Student: How does a binder grip a site where charged arginines sit among greasy side chains? The target is thermostable hemolysin from Sphingomonas, possibly just one domain of it.

Target: MQAAAVRQLIERRYAIVHGAVPAVEYPHFCVVDPGGRKGPSAALGFRVASTERLFLEDYLDDPIEAVVSSAFGRAIDRRRIVEIGAHASDRSRATIALWARTARHLDGVADVAVAVLTEPLRSMFARLGISILEICDADPSRLPNGAEKWGQYYDQSPRVCAGLIAPARPKLAGFDDGLVGICA

Starting minibinder: LKEFFLHIFDVKDDLAEYFEENYPNKVIRKFLEMFERVLDKFFKIYQKNGSYSKEDLYKELDKEISKLLKSL

The two are predicted to dock like this:
């Protein structure tokens, strides 16, 4: 039911911000909705690495569990890795609330979140004091259809990033107060 | 820190709503880029001083928006 509204939000924000429509779909999503007739204000999708190949693995030479384990200096099981993508938001208040809700939902489900993050999102996390490891550039030449499908997305310096979910939770605490959030 | 972000994001969201209702996507993208620069400036002020002037923020935004609209 809400999936169509989430898809419409994502498509609209990608058109506004990047001049493109994303082709990547996720089996699970989190949304923040202010209520009423307007639909969701922010959404993202996620998938657990153990059940699927990740979209961002196209940017990597090795499986995500090898890359993440190397980056953190210890063995990280693929079952404890979640990819976050297809992020879209109408409102900055909803953006930070969405990440707060998502971190709460995924804590205990996974240890590490991986995502392709644009420079504005990386800057937001840095300003919040959330530690994000930058693994590599998201090189569009590695994708089918290259950069053409993604419009101006690559002008925002997207990078494959990894972060620990549990330590991020307290940095985001309270930002979703007073907002309705759903993760499915 | 939370109060800083909530105020700045409220200001951004109000302005973004105006731009989204009245301008094409190309202009909206320019506004978003401009706002990120203003946010970075005032976050640095906040980090250094523990506070920032809301009046100075509004002056900076008025200046930057005027410059953006002139460039159209």
């Amino acid at each position: 039911m809400q999936a169509a509204a989430v898809r419409q939000l994502i498509e609209r924000r990608y058109a506004i911000v990047h001049g493109a429509v994303p082709a990547v779909e996720y089996p699970h999503f989190c949304v923040v909705d202010p209520g009423g007739r307007k639909g969701p204000s922010a959404a993202l999708g996620f998938r657990v690495a153990s059940t699927e190949r990740l979209f961002l693995e196209d940017y990597l030479d090795d499986p995500i569990e090898a890359v993440v384990s190397s980056a953190f200096g210890r063995a990280i099981d693929r079952r404890r890795i979640v990819e976050i993508g297809a992020h879209a938001s109408d409102r900055s208040r909803a953006t930070i609330a969405l990440w707060a809700r998502t971190a709460r939902h995924l804590d205990g489900v996974a240890d590490v979140a991986v995502a392709v993050l644009t420079e504005p999102l990386r800057s937001m996390f840095a300003r919040l004091g959330i530690s994000i490891l930058e693994i590599c550039d998201a090189d569009p030449s590695r994708l089918p259809n290259g950069a053409e499908k993604w419009g101006q997305y690559y002008d925002q310096s997207p990078r494959v990033c990894a972060g620990l979910i549990a330590p991020a939770r307290p940095k985001l605490a309270g930002f979703d107060d007073g907002l309705v959030g759903i993760c499915a | 820190l939370k109060e800083f972000f909530l105020h700045i994001f409220d200001v951004k969201d109000d302005l973004a709503e105006y731009f989204e209702e009245n301008y094409p996507n190309k202009v909206i993208r320019k506004f978003l880029e401009m706002f990120e620069r203003v946010l970075d400036k005032f976050f640095k002020i906040y980090q250094k001083n523990g506070s920032y002037s809301k009046e100075d923020l509004y002056k900076e935004l008025d200046k930057e928006i005027s410059k953006l609209l002139k460039s159209l």

Tutor: It must cover nonpolar surface without stranding charges away from water or a partner. Every structure and binding outcome here is computed rather than measured. Each candidate is compared with the parent sequence, the best design so far.

Student: The binder's second helix takes N to P at position 25, E to N at position 36 and D to N at position 40. How does that rank?

Tutor: Far below the parent in predicted binding, with no reliable placement on the target. In the parent, binder N25 rests against target I16, while E36 and D40 form salt bridges with target R127. Asparagine lacks their charge, and proline can disturb a helix, so either may contribute.

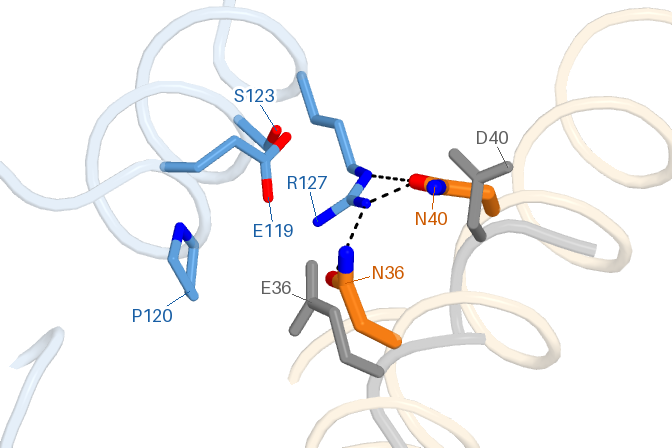
Swaps E to N at position 36 and D to N at position 40 near target P120 and R127, with old side chains gray, new ones orange and target residues blue. Only one of the repeated predictions is pictured each time, with dashes for its possible hydrogen bonds; the text goes by what most predictions agree on, which may be fewer bonds.

Student: In the first helix, is F to W at position 5, with E to D at position 17, positive, negative or null?

Tutor: Negative for predicted affinity. Binder W5 still meets target R127, L128 and F175, and D17 keeps the salt bridge to target R91 while adding R37. Binder D13 exchanges a hydrogen bond to the target's R93 backbone for one to S92. These contacts don't clearly explain the decline.

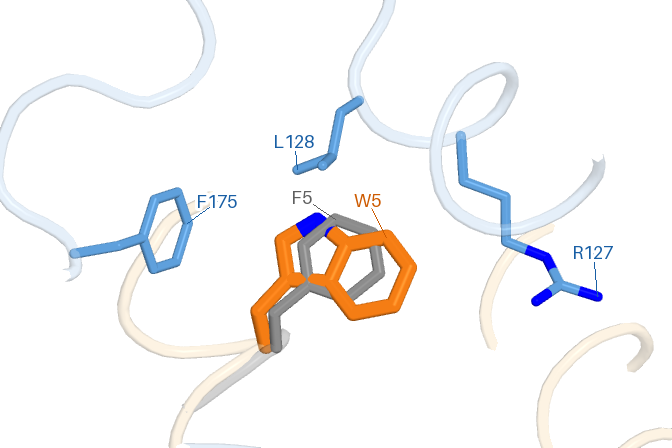
Swap F to W at position 5, beside target R127, L128 and F175.

Student: Any penalty from K to R at position 2 and F to G at position 5?

Tutor: Yes, a large predicted one, and the binder's position becomes uncertain. Its K2 engages target G174, F175 and D177 in the parent. Arginine keeps that charge, but glycine removes the ring covering target L128 and F175 and favors helices poorly. That makes glycine the likelier cause, though neither swap appears alone.

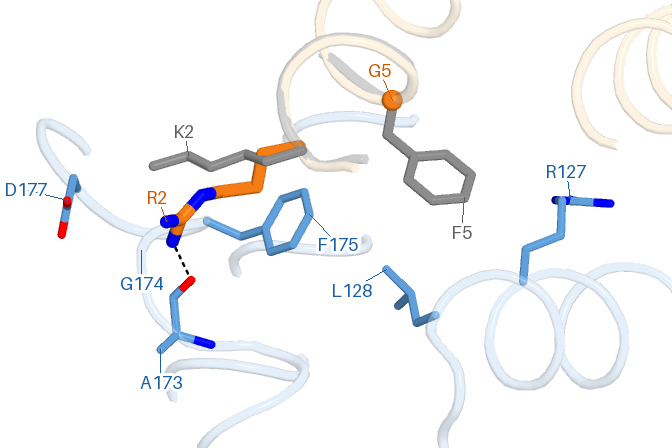
Swaps K to R at position 2 and F to G at position 5, near target L128, F175 and D177.

Student: Does N to G at position 25, with L to R at position 32, gain or lose affinity?

Tutor: Neither; predicted affinity is about the same, so the parent stays. Binder position 25 lets go of target I16. Position 32, which only grazes target V17 as leucine, now puts a positive charge near target R13, and binder E20 loses its bridge to R13. These changes look unfavorable, yet seem tolerated.

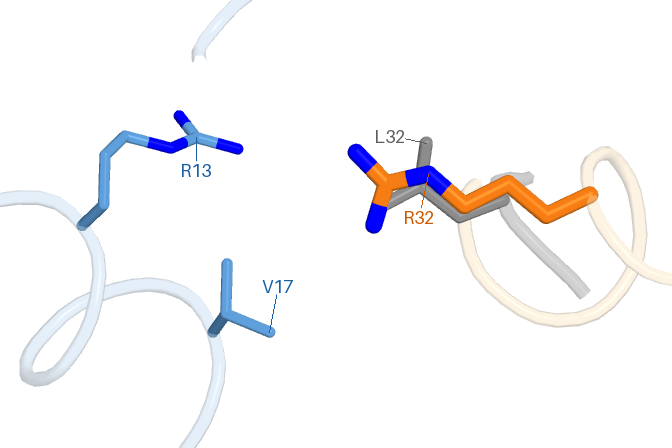
Swap L to R at position 32, near target R13 and V17.

Student: Where do F to L at position 5, F to M at position 9 and I to L at position 28 rank together?

Tutor: Above the parent in predicted binding, so this becomes the parent sequence. Binder L5 keeps target L128 and F175 but leaves R127, M9 keeps S92 and I96 but leaves R93, and L28 only brushes I16. Binder D13 gains a hydrogen bond to target S92. Smaller or more flexible side chains may let the helix settle better, but no single swap can take credit.

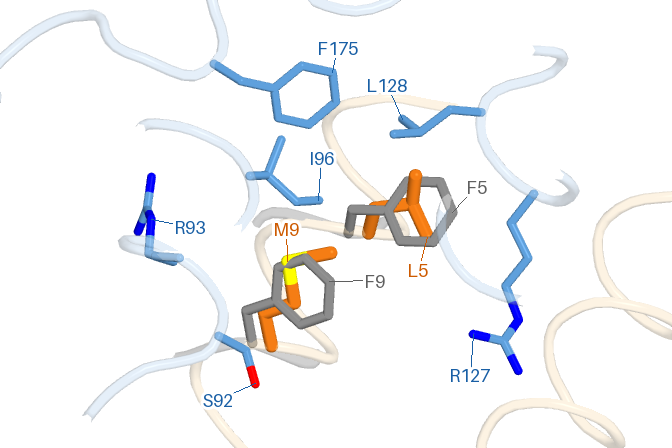
Swaps F to M at position 9 and F to L at position 5, near target I96, L128 and F175.

Student: What is the effect of L to D at position 6 and L to N at position 32?

Tutor: Positive for predicted affinity, and both carry forward. Binder L6 lies against target R93 and F175; aspartate gives up F175 but adds a salt bridge to R93. Position 32 has no lasting contact before or after. Pairing the arginine's charge is a plausible reason, although binder L1 and L5 also pick up target L128 and M124, respectively.

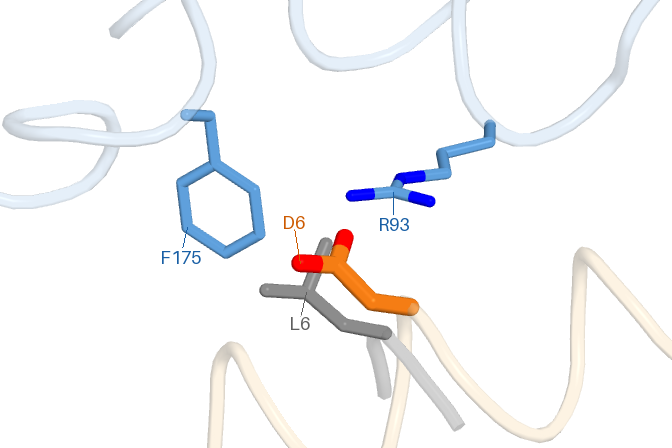
Swap L to D at position 6, beside target R93 and F175.

Student: Is there a cost to D to H at position 13 with R to L at position 29?

Tutor: Yes, a large one in the predictions. Binder D13 bridges to target R91 and hydrogen-bonds to S92, including its backbone. The bulkier, mostly neutral histidine loses those bonds, though it still touches R91 and bonds to the target's D90 backbone. Binder position 29 goes from light contacts to resting on target Q152. I suspect the lost aspartate.

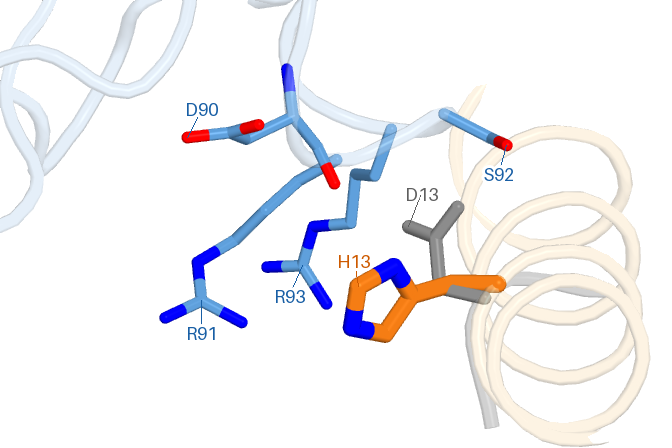
Swap D to H at position 13, beside target D90, R91, S92 and R93.

Student: Does L to F at position 5, with D to H at position 13, gain or lose?

Tutor: It loses a great deal of predicted affinity. Binder F5 covers much the same patch as leucine, trading target M124 for R127. H13 again gives up the bonds to target R91 and S92, and binder D6 loses its bridge to R93. The shared histidine looks increasingly responsible.

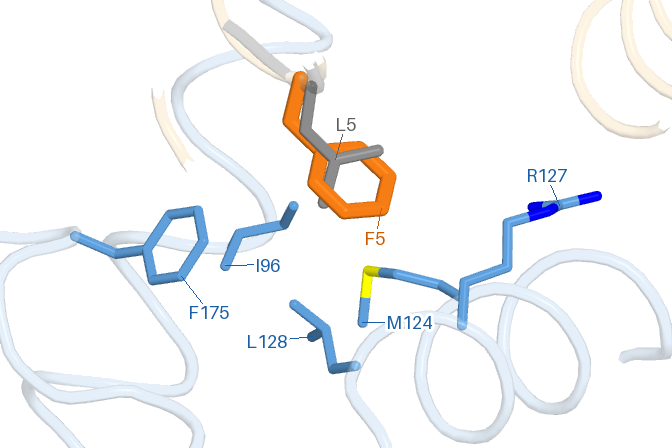
Swap L to F at position 5, among target I96, M124, R127, L128 and F175.

Student: How does D to H at position 13 rank alongside N to P at position 25?

Tutor: Far below the parent in modelled binding. Binder H13 makes the same exchange, P25 only skims target I16 and Q152, and binder L5 and M9 both slip off target M124. Proline may add to the loss.

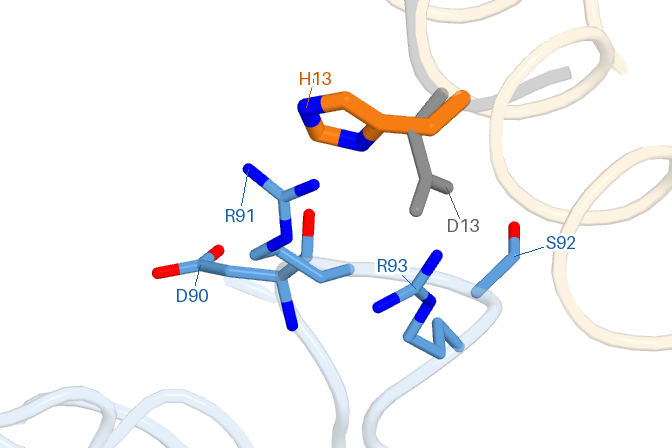
Swap D to H at position 13, near target D90, R91 and S92.

Student: Positive, negative or null for M to F at position 9, D to H at position 13 and R to L at position 29?

Tutor: Strongly negative, as predicted affinity goes. Binder F9 reaches target I96 in place of M124, L29 sits on V17, and H13 retains only its contact with R91. Histidine here always comes with other swaps, but the repeated drop suggests that this spot favors a small acid.

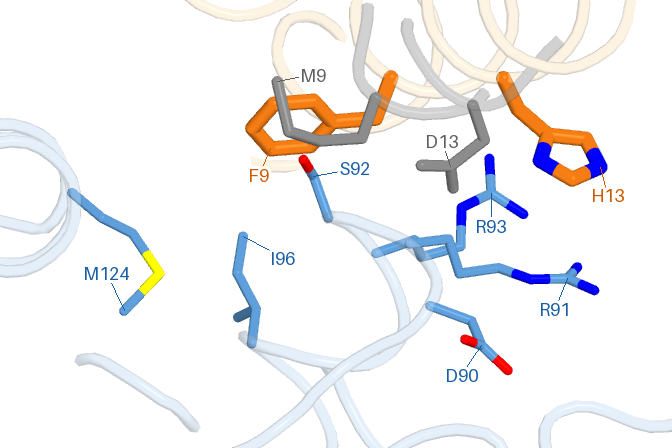
Swaps M to F at position 9 and D to H at position 13, near target R91, S92, I96 and M124.

Student: Any penalty from E to S at position 20 and R to E at position 29?

Tutor: Yes, a predicted penalty. Binder E20 bridges to target R13, which the short, neutral serine cannot do. Position 29 stays in faint contact with target I16, V17 and Q152 despite its reversed charge. The lost bridge may matter, but it also vanishes in the earlier candidate that holds level, so it may not be the whole explanation.

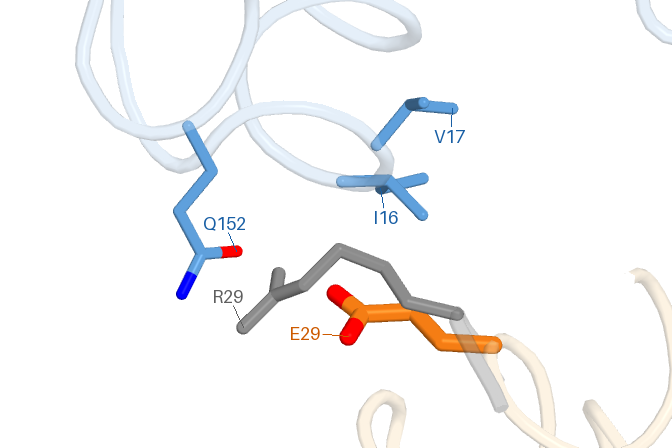
Swap R to E at position 29, near target I16, V17 and Q152.

Student: Does M to F at position 9, with K to H at position 12, gain or lose affinity?

Tutor: It gains predicted affinity and becomes the parent sequence. Binder F9 keeps target S92 and R93 and trades M124 for I96 and F175. H12 hydrogen-bonds to target S92, which lysine only grazes, and binder D6 adds a backbone hydrogen bond with R93. Phenylalanine's success in this pairing suggests it is not the main trouble in the earlier H13 combination.

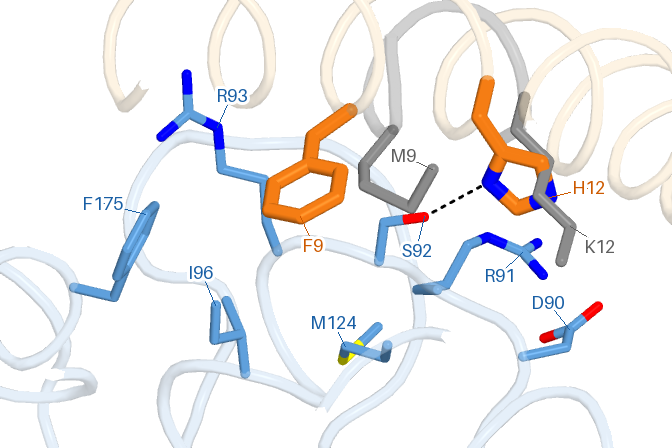
Swaps M to F at position 9 and K to H at position 12, near target S92, R93, I96 and F175.

Student: Where does R to P at position 29, with F to Y at position 43, rank?

Tutor: Below the parent in predicted binding. In this parent, binder R29 hydrogen-bonds to the target's I16 backbone and leans on V17. Proline cannot donate that bond and may bend the helix. Y43 stays against target R127, as phenylalanine does. Binder E17 and N32 also lose their bonds to target R91 and D90, respectively, hinting at a wider shift.

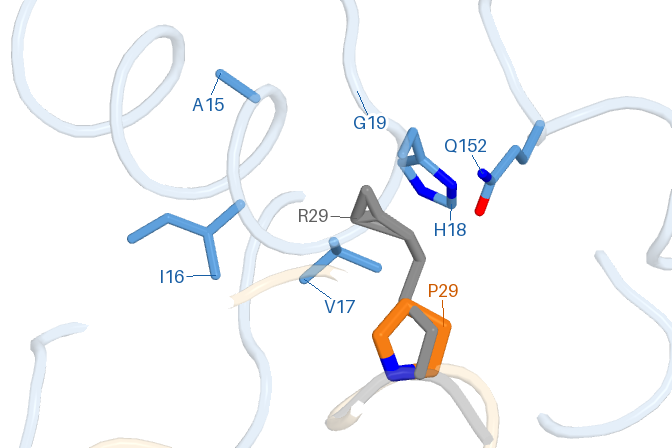
Swap R to P at position 29, near target I16, V17 and Q152.

Student: What is the effect of E to R at position 17, R to A at position 29 and L to P at position 39?

Tutor: Strongly negative for predicted binding, with no dependable model of the complex. Binder E17 normally meets target K38 and R91, which could repel an arginine. Alanine removes the side chain bonding to target I16, and proline replaces a helical leucine lying on target R127. Any of these could contribute.

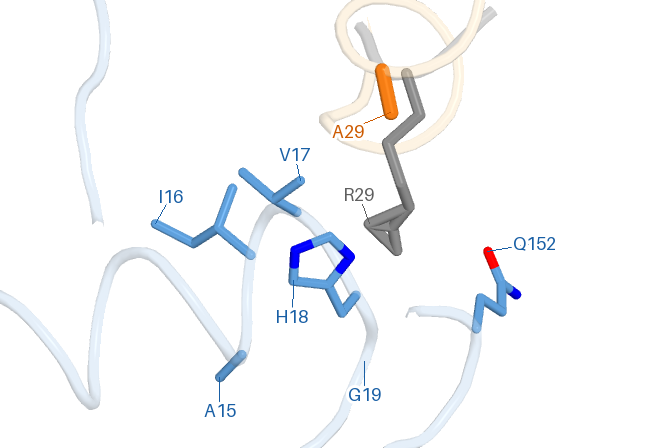
Swap R to A at position 29, near target I16 and V17.

Student: Any cost to D to S at position 6 and F to N at position 43?

Tutor: Yes, predicted binding weakens. Binder S6 loses aspartate's salt bridge and backbone hydrogen bond with target R93, keeping only glancing contacts. N43 still touches target R127 but offers no aromatic face. The result fits a preference for an acid at position 6, without isolating it.

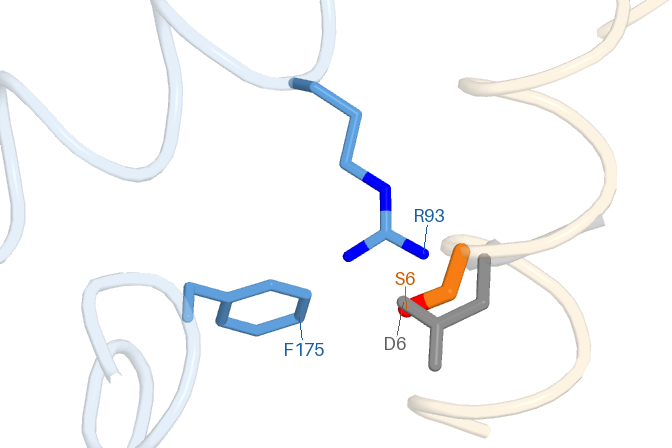
Swap D to S at position 6, beside target R93 and F175.

Student: Does K to G at position 2, with N to Q at position 32, gain or lose?

Tutor: It loses heavily in predicted affinity, and no bound arrangement is convincing. In the parent, binder K2 lies against target G174 and F175, and N32 hydrogen-bonds to target D90. Glycine removes the lysine's packing and may fray the helix, while the longer glutamine may misplace its amide. Their shares cannot be separated.

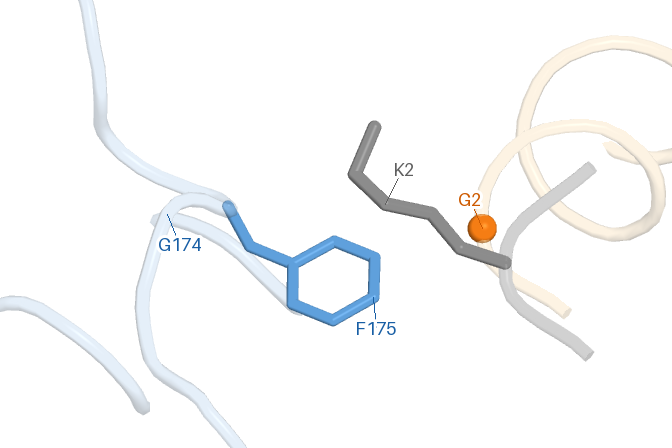
Swap K to G at position 2, beside target G174 and F175.

Student: Which design is best overall, and what does this target want?

Tutor: The current parent, which carries L5, D6, H12, L28 and N32, with F9 restored. Its interface is confidently modelled, and it is predicted to bind far better than the start.

Final binder: LKEFLDHIFDVHDDLAEYFEENYPNKVLRKFNEMFERVLDKFFKIYQKNGSYSKEDLYKELDKEISKLLKSL

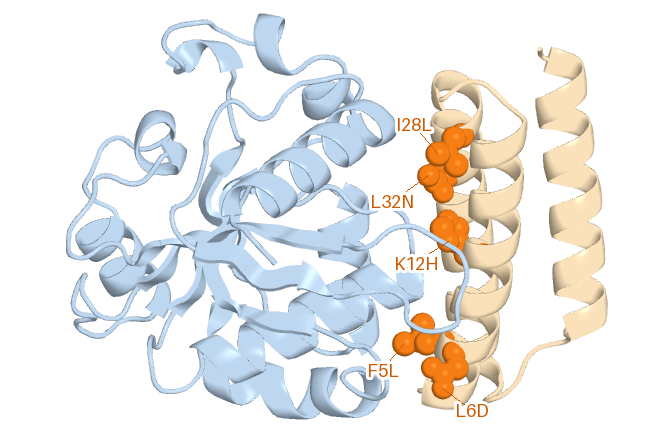
The whole final complex, with the target pale blue, the binder pale orange and side chains that differ from the start as orange spheres.

Tutor: The predictions favor a greasy patch bordered by acids. On the binder's first helix, L5 and F9 cover target F175, with F9 also reaching I96, while K2 lies along G174 and F175. Acids at binder positions 6 and 10 pair with target R93, and those at 17 and 20 with R91, E20 also reaching R13. Binder D13, which has the most consistent support, bonds to the target's S92 and R93 backbone, and H12 bonds to S92.

On the second helix, the predictions favor surrounding target R127 with acidic E36 and D40 and nonpolar L39 and F43. Binder R29 and N32 supply hydrogen bonds to target I16 and D90.

Since the swaps all come in groups, individual preferences remain inferences. The predictions argue against histidine at binder position 13, removing acids that face arginines, glycine at position 2 or 5, and proline in the second helix.